User: How does a small helical binder grip a site where aromatic rings, charged side chains and exposed backbone lie side by side? The target is a cyclophilin-like domain-containing protein from Gammaproteobacteria, and the binder has 67 residues.

Target: MTAQTKINIAIAGQNVHVALDDTPAARAFIAQLPLTLRFEDYGTTEKISYLPNKLTTEGEPPGYTPVTGDFSYYAPWGNIAVFLKDFSYSRGLVRLGHIESGLEVMNQKGEHEGIVTLLK

Starting binder: MTEEERRARVESLLRIVEKLAEKYADAESVSLRRAGRLARQELTDDDIERYANHINAYAKEVGWREQ

In silico complex, binder last:
């Protein structure tokens, strides 16, 4: 198996493509798709969206230091976190993947509804 | 931290966030205020530190200095 799993987030006719890691948490996220998620600002650093169901984080590192474009999950609150900027080490943060294109679509202020689907 | 220390820490962070949201009234500061108002005293030390880091990142971005 050589193909990386990818997803699309459609926001107001624009697209964000995310390449997902091959991890238990990312697979758990994929299993919930398709989803309609509301992304909202969290400070200047993140767009966040609370998931309807928590993901397993079994086997994941206790935390990590995110970089701009990371598509992550913050387990204690149960939210997707899209990083618009680098941020400090965060315990409880699990990387699911990284945005390949369309970060600028996420980087628009305010709340945005995104339809998340698996790409073929 | 003890429960009392956590409570005091959260209250201190909320006071800062309230000032930031009042002064700048942008989506970013309002989002931090919302998170802090919804926070419960049952937040872990790690949750509180992460919240503090987000507040500090915002404050640095806008040039805020505590007076």
């Amino acid at each position: 198996m050589t193909a990386q799993t990818k997803i699309n987030i459609a926001i107001a006719g624009q697209n964000v493509h995310v390449a997902l890691d091959d991890t238990p948490a990312a697979r758990a996220f994929i299993a919930q798709l398709p989803l309609t998620l509301r992304f909202e600002d969290y400070g200047t650093t993140e767009k966040i969206s609370y998931l309807p169901n928590k993901l397993t984080t079994e086997g994941e590192p206790p935390g990590y230091t995110p970089v701009t474009g990371d598509f992550s999950y913050y387990a204690p609150w149960g939210n997707i976190a899209v990083f618009l900027k680098d941020f400090s080490y965060s315990r409880g943060l699990v990387r699911l993947g990284h945005i390949e294109s369309g970060l600028e679509v996420m980087n628009q202020k305010g709340e945005h509804e995104g339809i998340v689907t698996l790409l073929k | 931290m003890t429960e009392e220390e956590r409570r005091a820490r959260v209250e201190s962070l909320l006071r800062i966030v309230e000032k930031l949201a009042e002064k700048y009234a942008d989506a970013e500061s309002v989002s931090l205020r919302r998170a802090g108002r919804l926070a419960r005293q049952e937040l872990t030390d790690d949750d509180i530190e992460r919240y503090a880091n987000h507040i500090n990142a915002y404050a640095k971005e806008v040039g805020w200095r505590e007076q």

Expert: It has to cover nonpolar surface while giving partners to the polar groups it takes out of water. Here the binder's second helix lies along target residues E40 to T44, and its third reaches from target T44 and E46 to Y74, F87 and R91. Every structure and effect on binding described here is computed, not measured. Each variant is compared with the parent, the best design up to that point.

User: In the third helix, binder H54 sits against target Y42, T45, E46 and F87, and hydrogen bonds to E46. What does H54→Q do?

Expert: Predicted affinity falls, and the variant has no reliable placement on the target. Glutamine can donate a hydrogen bond, but it probably cannot reproduce the fit of a flat ring among these residues.

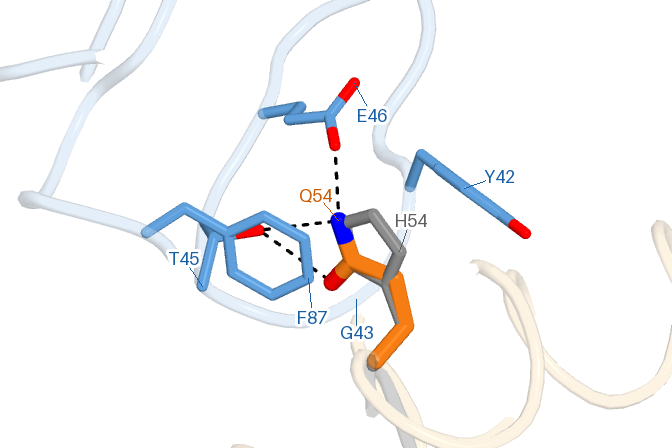
H54→Q near target Y42, T45, E46 and F87, with the old side chain gray, the new one orange and target residues blue. The close-ups each come from a single predicted structure, whose polar contacts are dashed; a bond that most other predictions lack is treated as absent in the text.

User: And H54→V, at that same spot beside target E46?

Expert: This is computed to be unfavorable, with the binding geometry left uncertain. Valine is short and has no donor for the target's carboxylate, which may explain the loss.

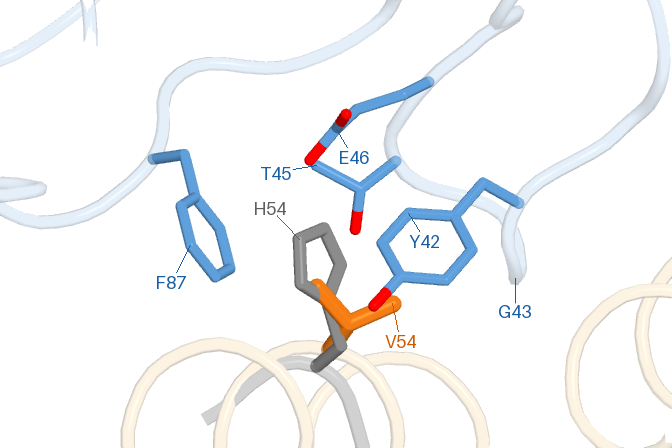
H54→V with target Y42, T45, E46 and F87.

User: Binder A59, also in the third helix, has no consistent contact with the target. What about A59→K?

Expert: The variant is expected to be a stronger binder and becomes the parent. The lysine makes no lasting target contact either, so the interface does not explain the gain. An effect on the binder's own helix or overall charge is possible.

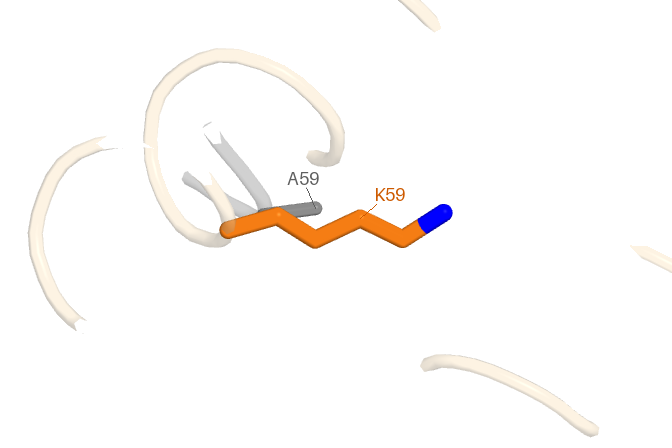
A59→K, with no target residue near enough to draw.

User: Binder R50, in the third helix, forms a salt bridge with target E46 and rests on Y74 and F87. How does R50→E fare?

Expert: Predicted affinity drops, and no dependable pose emerges. The substitution removes the positive partner of target E46 and would put another acid near it, a likely source of repulsion.

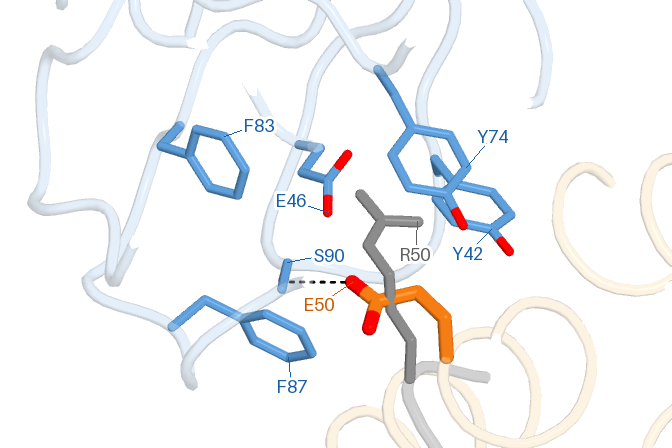
R50→E among target E46, Y74, F83, F87 and S90.

User: In the second helix, binder E28 touches target G43 and T44 and pairs with K109, though it lies near the like-charged D41. What happens with E28→D?

Expert: A weaker binder is expected, and its position on the target is unclear. Aspartate keeps the charge but is one carbon shorter, so it may struggle to reach target K109. It is also less suited to a helix.

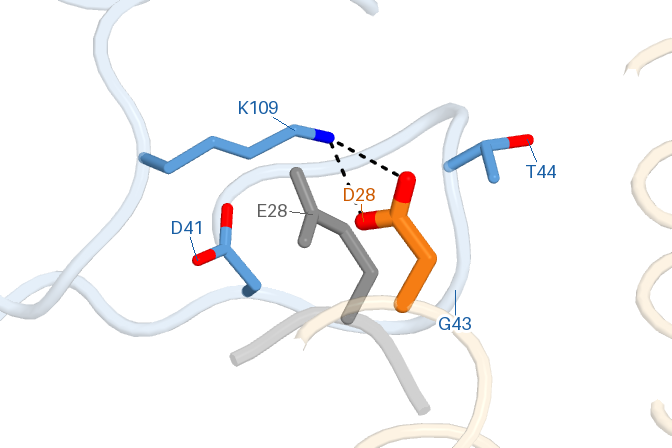
E28→D beside target D41, G43, T44 and K109.

User: One turn along, binder S31 touches target D41 and hydrogen bonds to the backbone of D41 and G43. What about S31→N?

Expert: It is computed to be strongly unfavorable, and the complex cannot be modelled with confidence. Serine's small hydroxyl lets the helix come close to the target backbone, where a larger amide probably has too little room.

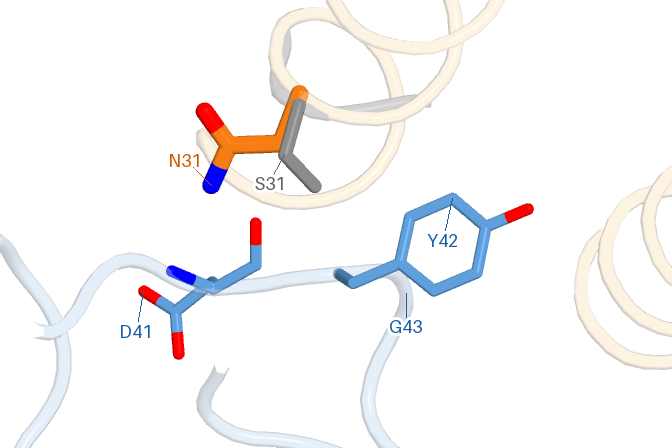
S31→N next to target D41, Y42 and G43.

User: What does R50→I do to the arginine's place beside target E46, Y74 and F87?

Expert: Predicted affinity falls sharply, with no trustworthy pose. Isoleucine could in principle suit aromatic neighbors, but it lacks arginine's reach and would leave target E46 without its salt bridge.

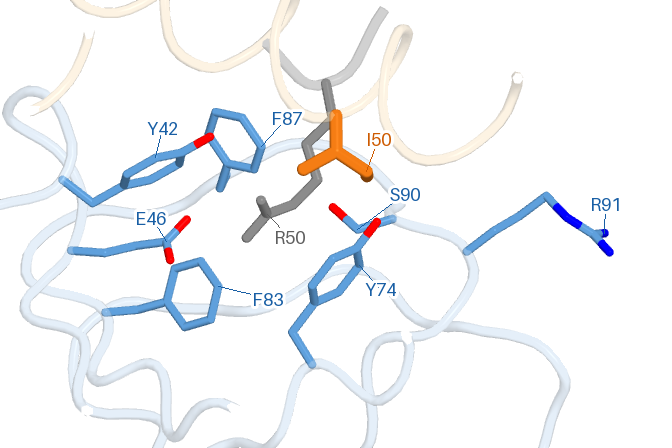
R50→I surrounded by target Y42, E46, Y74, F83 and F87.

User: Late in the third helix, binder E61 leans on target T44 and forms a salt bridge with K85. How about E61→F?

Expert: The substitution is computed to be unfavorable, and the docking is uncertain. A phenyl ring cannot form that ion pair, and this polar edge of the site apparently offers little in exchange.

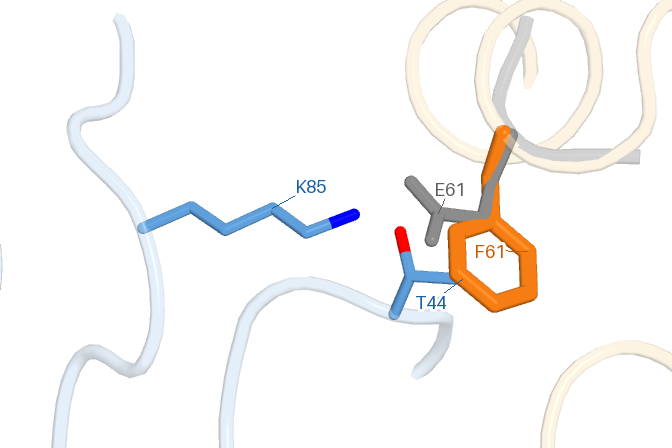
E61→F alongside target T44 and K85.

User: Binder H54 has target Y42 and F87 around it, as well as its bond to E46. What comes of H54→F?

Expert: This variant is expected to be a much weaker binder, and it finds no convincing placement. A ring alone seems insufficient: phenylalanine is larger than histidine and cannot hydrogen bond to target E46.

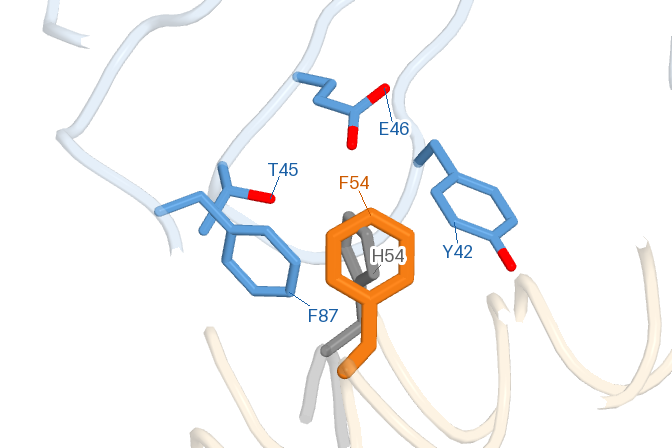
H54→F amid target Y42, T45, E46 and F87.

User: Its neighbor, binder N53, lies against target F87 and hydrogen bonds to S88. What is the effect of N53→I?

Expert: Predicted affinity declines, and the pose is not well defined. Isoleucine gives up the hydrogen bond to target S88, and any extra nonpolar contact with F87 presumably fails to repay it.

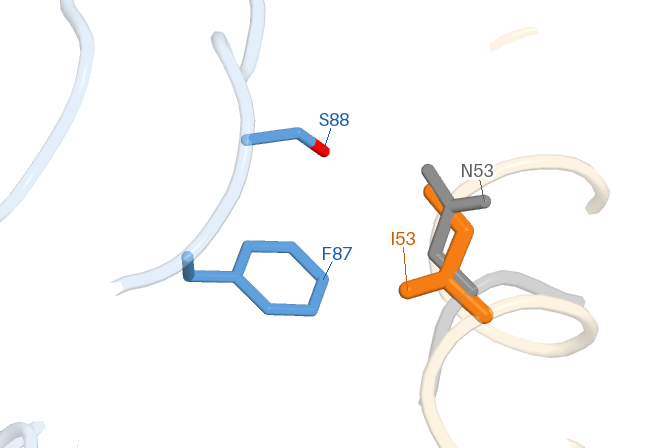
N53→I by target F87 and S88.

User: And R50→W, where the arginine pairs with target E46 and touches Y74 and F87?

Expert: That is computed to be unfavorable, without a reliable bound structure. Tryptophan offers a broad ring and an NH donor, but its rigid, neutral side chain is probably a poor stand-in for a flexible cation.

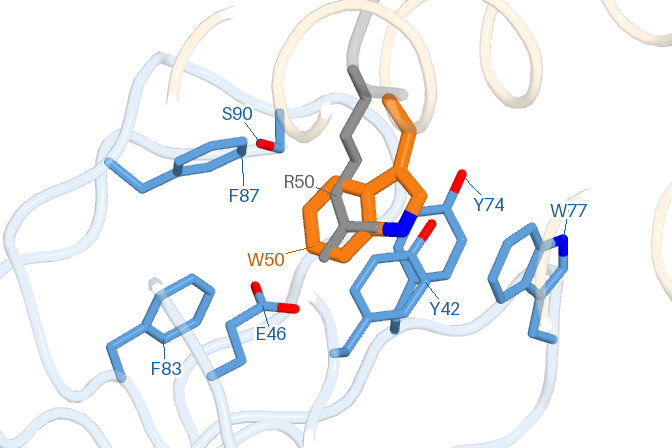
R50→W with target E46, Y74, W77, F83 and F87.

User: What about R50→L, against those same target residues?

Expert: Predicted affinity falls steeply, and the binding mode is unresolved. Leucine is comfortable in helices, so isoleucine's poor showing is unlikely to reflect helix preference alone. All four replacements lack the positive charge, which suggests the pairing with target E46 matters.

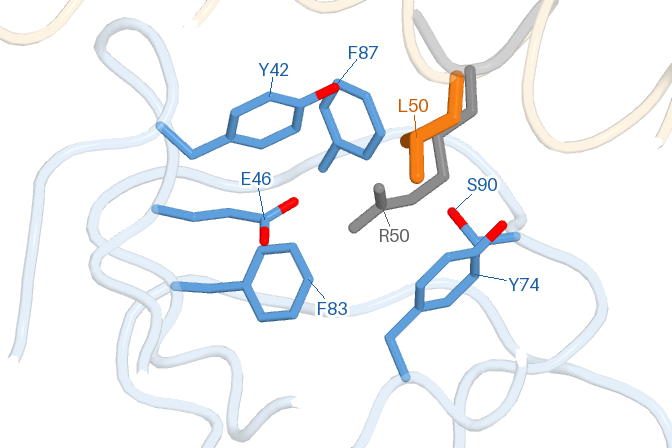
R50→L, laid onto the earlier design's pose, near target E46, Y74, F83 and F87.

User: Binder D26 lies in the loop before the second helix and has no persistent target contact. What does D26→E do?

Expert: The result is expected to be a far weaker binder, with no credible pose. Target contacts do not account for this. Aspartate often stabilizes turns and helix starts by bonding to nearby backbone, so the longer glutamate may disturb the binder's own shape.

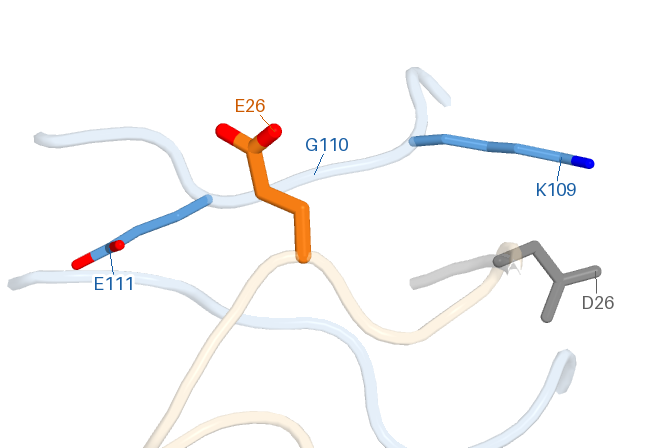
D26→E, laid onto the earlier design's pose, near target K109, G110 and E111.

User: What happens with S31→Q, where the serine bonds to the backbone of target D41 and G43?

Expert: Predicted affinity goes down, and the placement is doubtful. The penalty is smaller than with asparagine, perhaps because glutamine can bend away more easily, but both amides seem too big for this close approach.

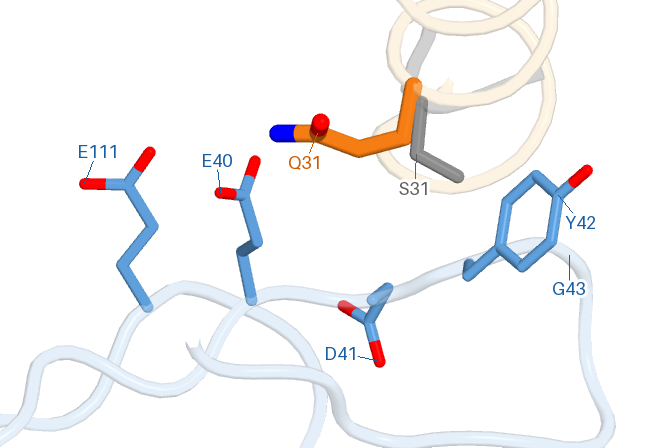
S31→Q beside target E40, D41, Y42 and G43.

User: How does H54→M fare in the histidine's niche among target Y42, T45, E46 and F87?

Expert: It is computed to be highly unfavorable, and no clear arrangement is predicted. Methionine can adapt to many cavities, but it supplies neither a ring nor a donor for target E46, so flexibility appears not to be enough.

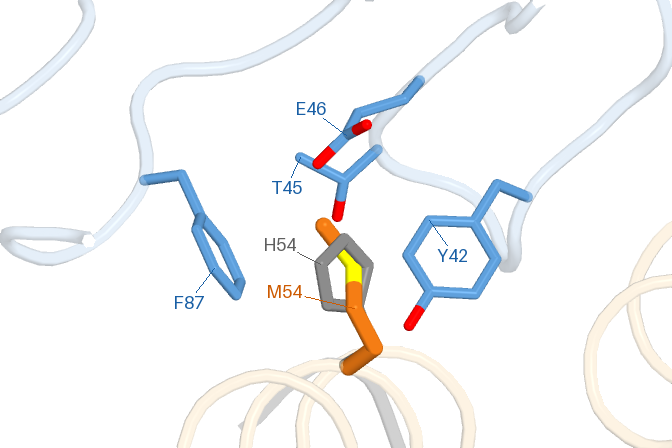
H54→M with target Y42, T45, E46 and F87.

User: The parent now carries K59, and its H54 keeps the same contacts. What does H54→Q do in this background?

Expert: Predicted affinity falls here too, and the pose remains uncertain. Taken together, glutamine, valine, phenylalanine and methionine suggest that this position wants a compact ring and a hydrogen bond donor in one side chain.

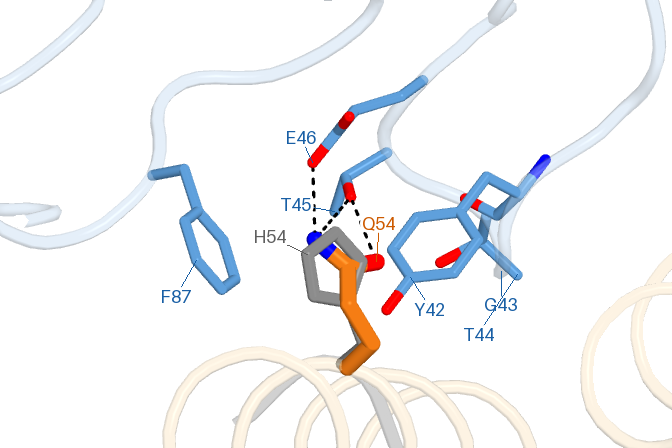
H54→Q near target Y42, T44, T45, E46 and F87.

User: Binder L38, in the second helix, makes no regular contact with the target. What about L38→R?

Expert: The substitution is computed to be favorable and joins K59 in the parent. The arginine now lies against target Y50 and W77, probably because its length and flat, charged tip suit exposed aromatic rings. Elsewhere, binder E42 gains a hydrogen bond to target W77 and binder Y51 settles on target Y42, while binder S31 loses its bond to the target's D41 backbone. The benefit may therefore include a small shift of the whole interface.

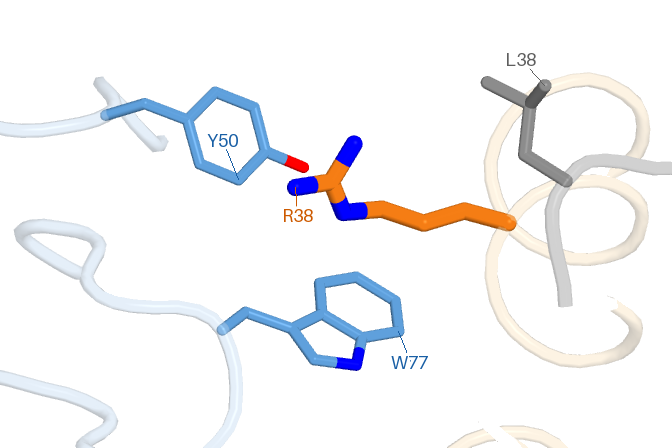
L38→R with target Y50 and W77.

User: Binder A57, in the third helix, only grazes target T44 and T45. What does A57→E do?

Expert: Predicted affinity is essentially unchanged, so the parent keeps alanine. The glutamate makes contact with target T45 and F87, but the bond from binder E42 to target W77 disappears. These changes may offset each other, and the new acid gains no charged partner.

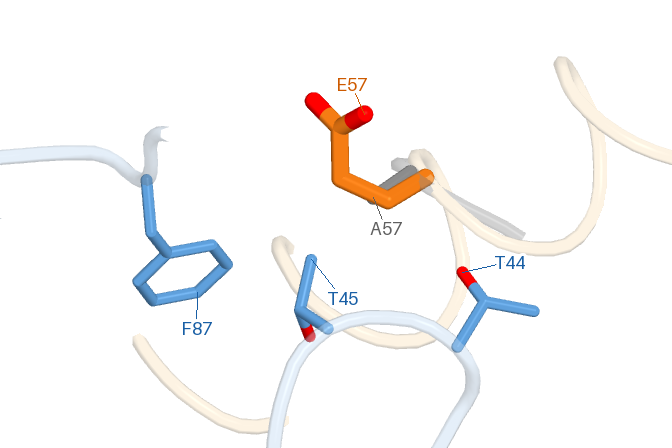
A57→E beside target T44, T45 and F87.

User: In the second helix, binder A39 just brushes target W77. How does A39→I fare?

Expert: Predicted affinity rises substantially, and the substitution is kept. Isoleucine packs against target W77, likely covering indole surface that alanine is too small to reach. Binder R50 also trades its contact with target F87 for one with S90. The bond from binder E42 to target W77 is lost, so it appears dispensable.

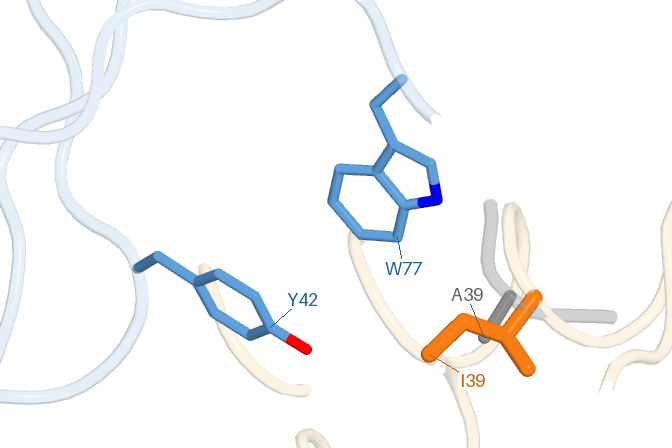
A39→I next to target Y42 and W77.

User: Which design comes out best, and what does this target want from a binder?

Expert: The best design carries A59→K + L38→R + A39→I. It is expected to be a much stronger binder than the starting design, and its interface is predicted with confidence.

Final binder: MTEEERRARVESLLRIVEKLAEKYADAESVSLRRAGRRIRQELTDDDIERYANHINAYKKEVGWREQ

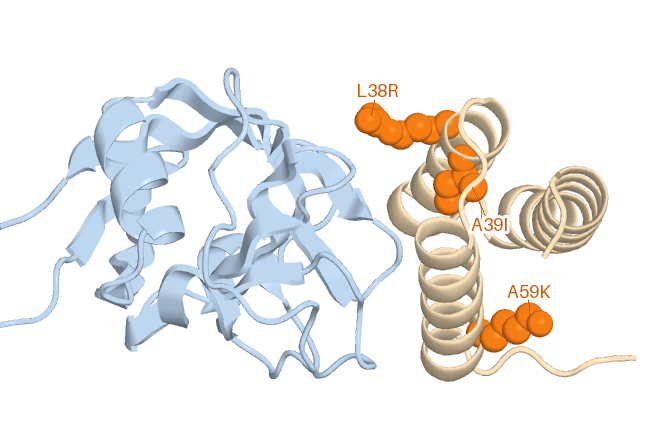
The final complex, with the target pale blue, the binder pale orange and side chains that differ from the start as orange spheres.

The predictions favor keeping a closely matched polar center. Binder H54 and R50 both engage target E46 among aromatic neighbors, and seem to need a compact donor ring and a long cation, respectively. Binder position 31 favors a small hydroxyl against the target backbone at G43. Around them, binder E28 and E61 supply long acids for target K109 and K85, and binder N53 an amide for target S88.

The modelled interface gains come from the target's exposed aromatics. These favor a branched nonpolar side chain at binder position 39, against target W77, and arginine at 38, which in the final model touches W77 and hydrogen bonds to target Y50. Binder L32, A35 and Y51 cover target Y42, while binder R34 and D46 pair with target E40 and R91, though no variant tests these five. Away from the interface, the predictions prefer K59 and D26 in the binder, for reasons the contacts leave open.

They argue against trading the binder's polar contacts for hydrophobic side chains, enlarging S31, shortening E28, or putting an acid at binder position 50, next to target E46.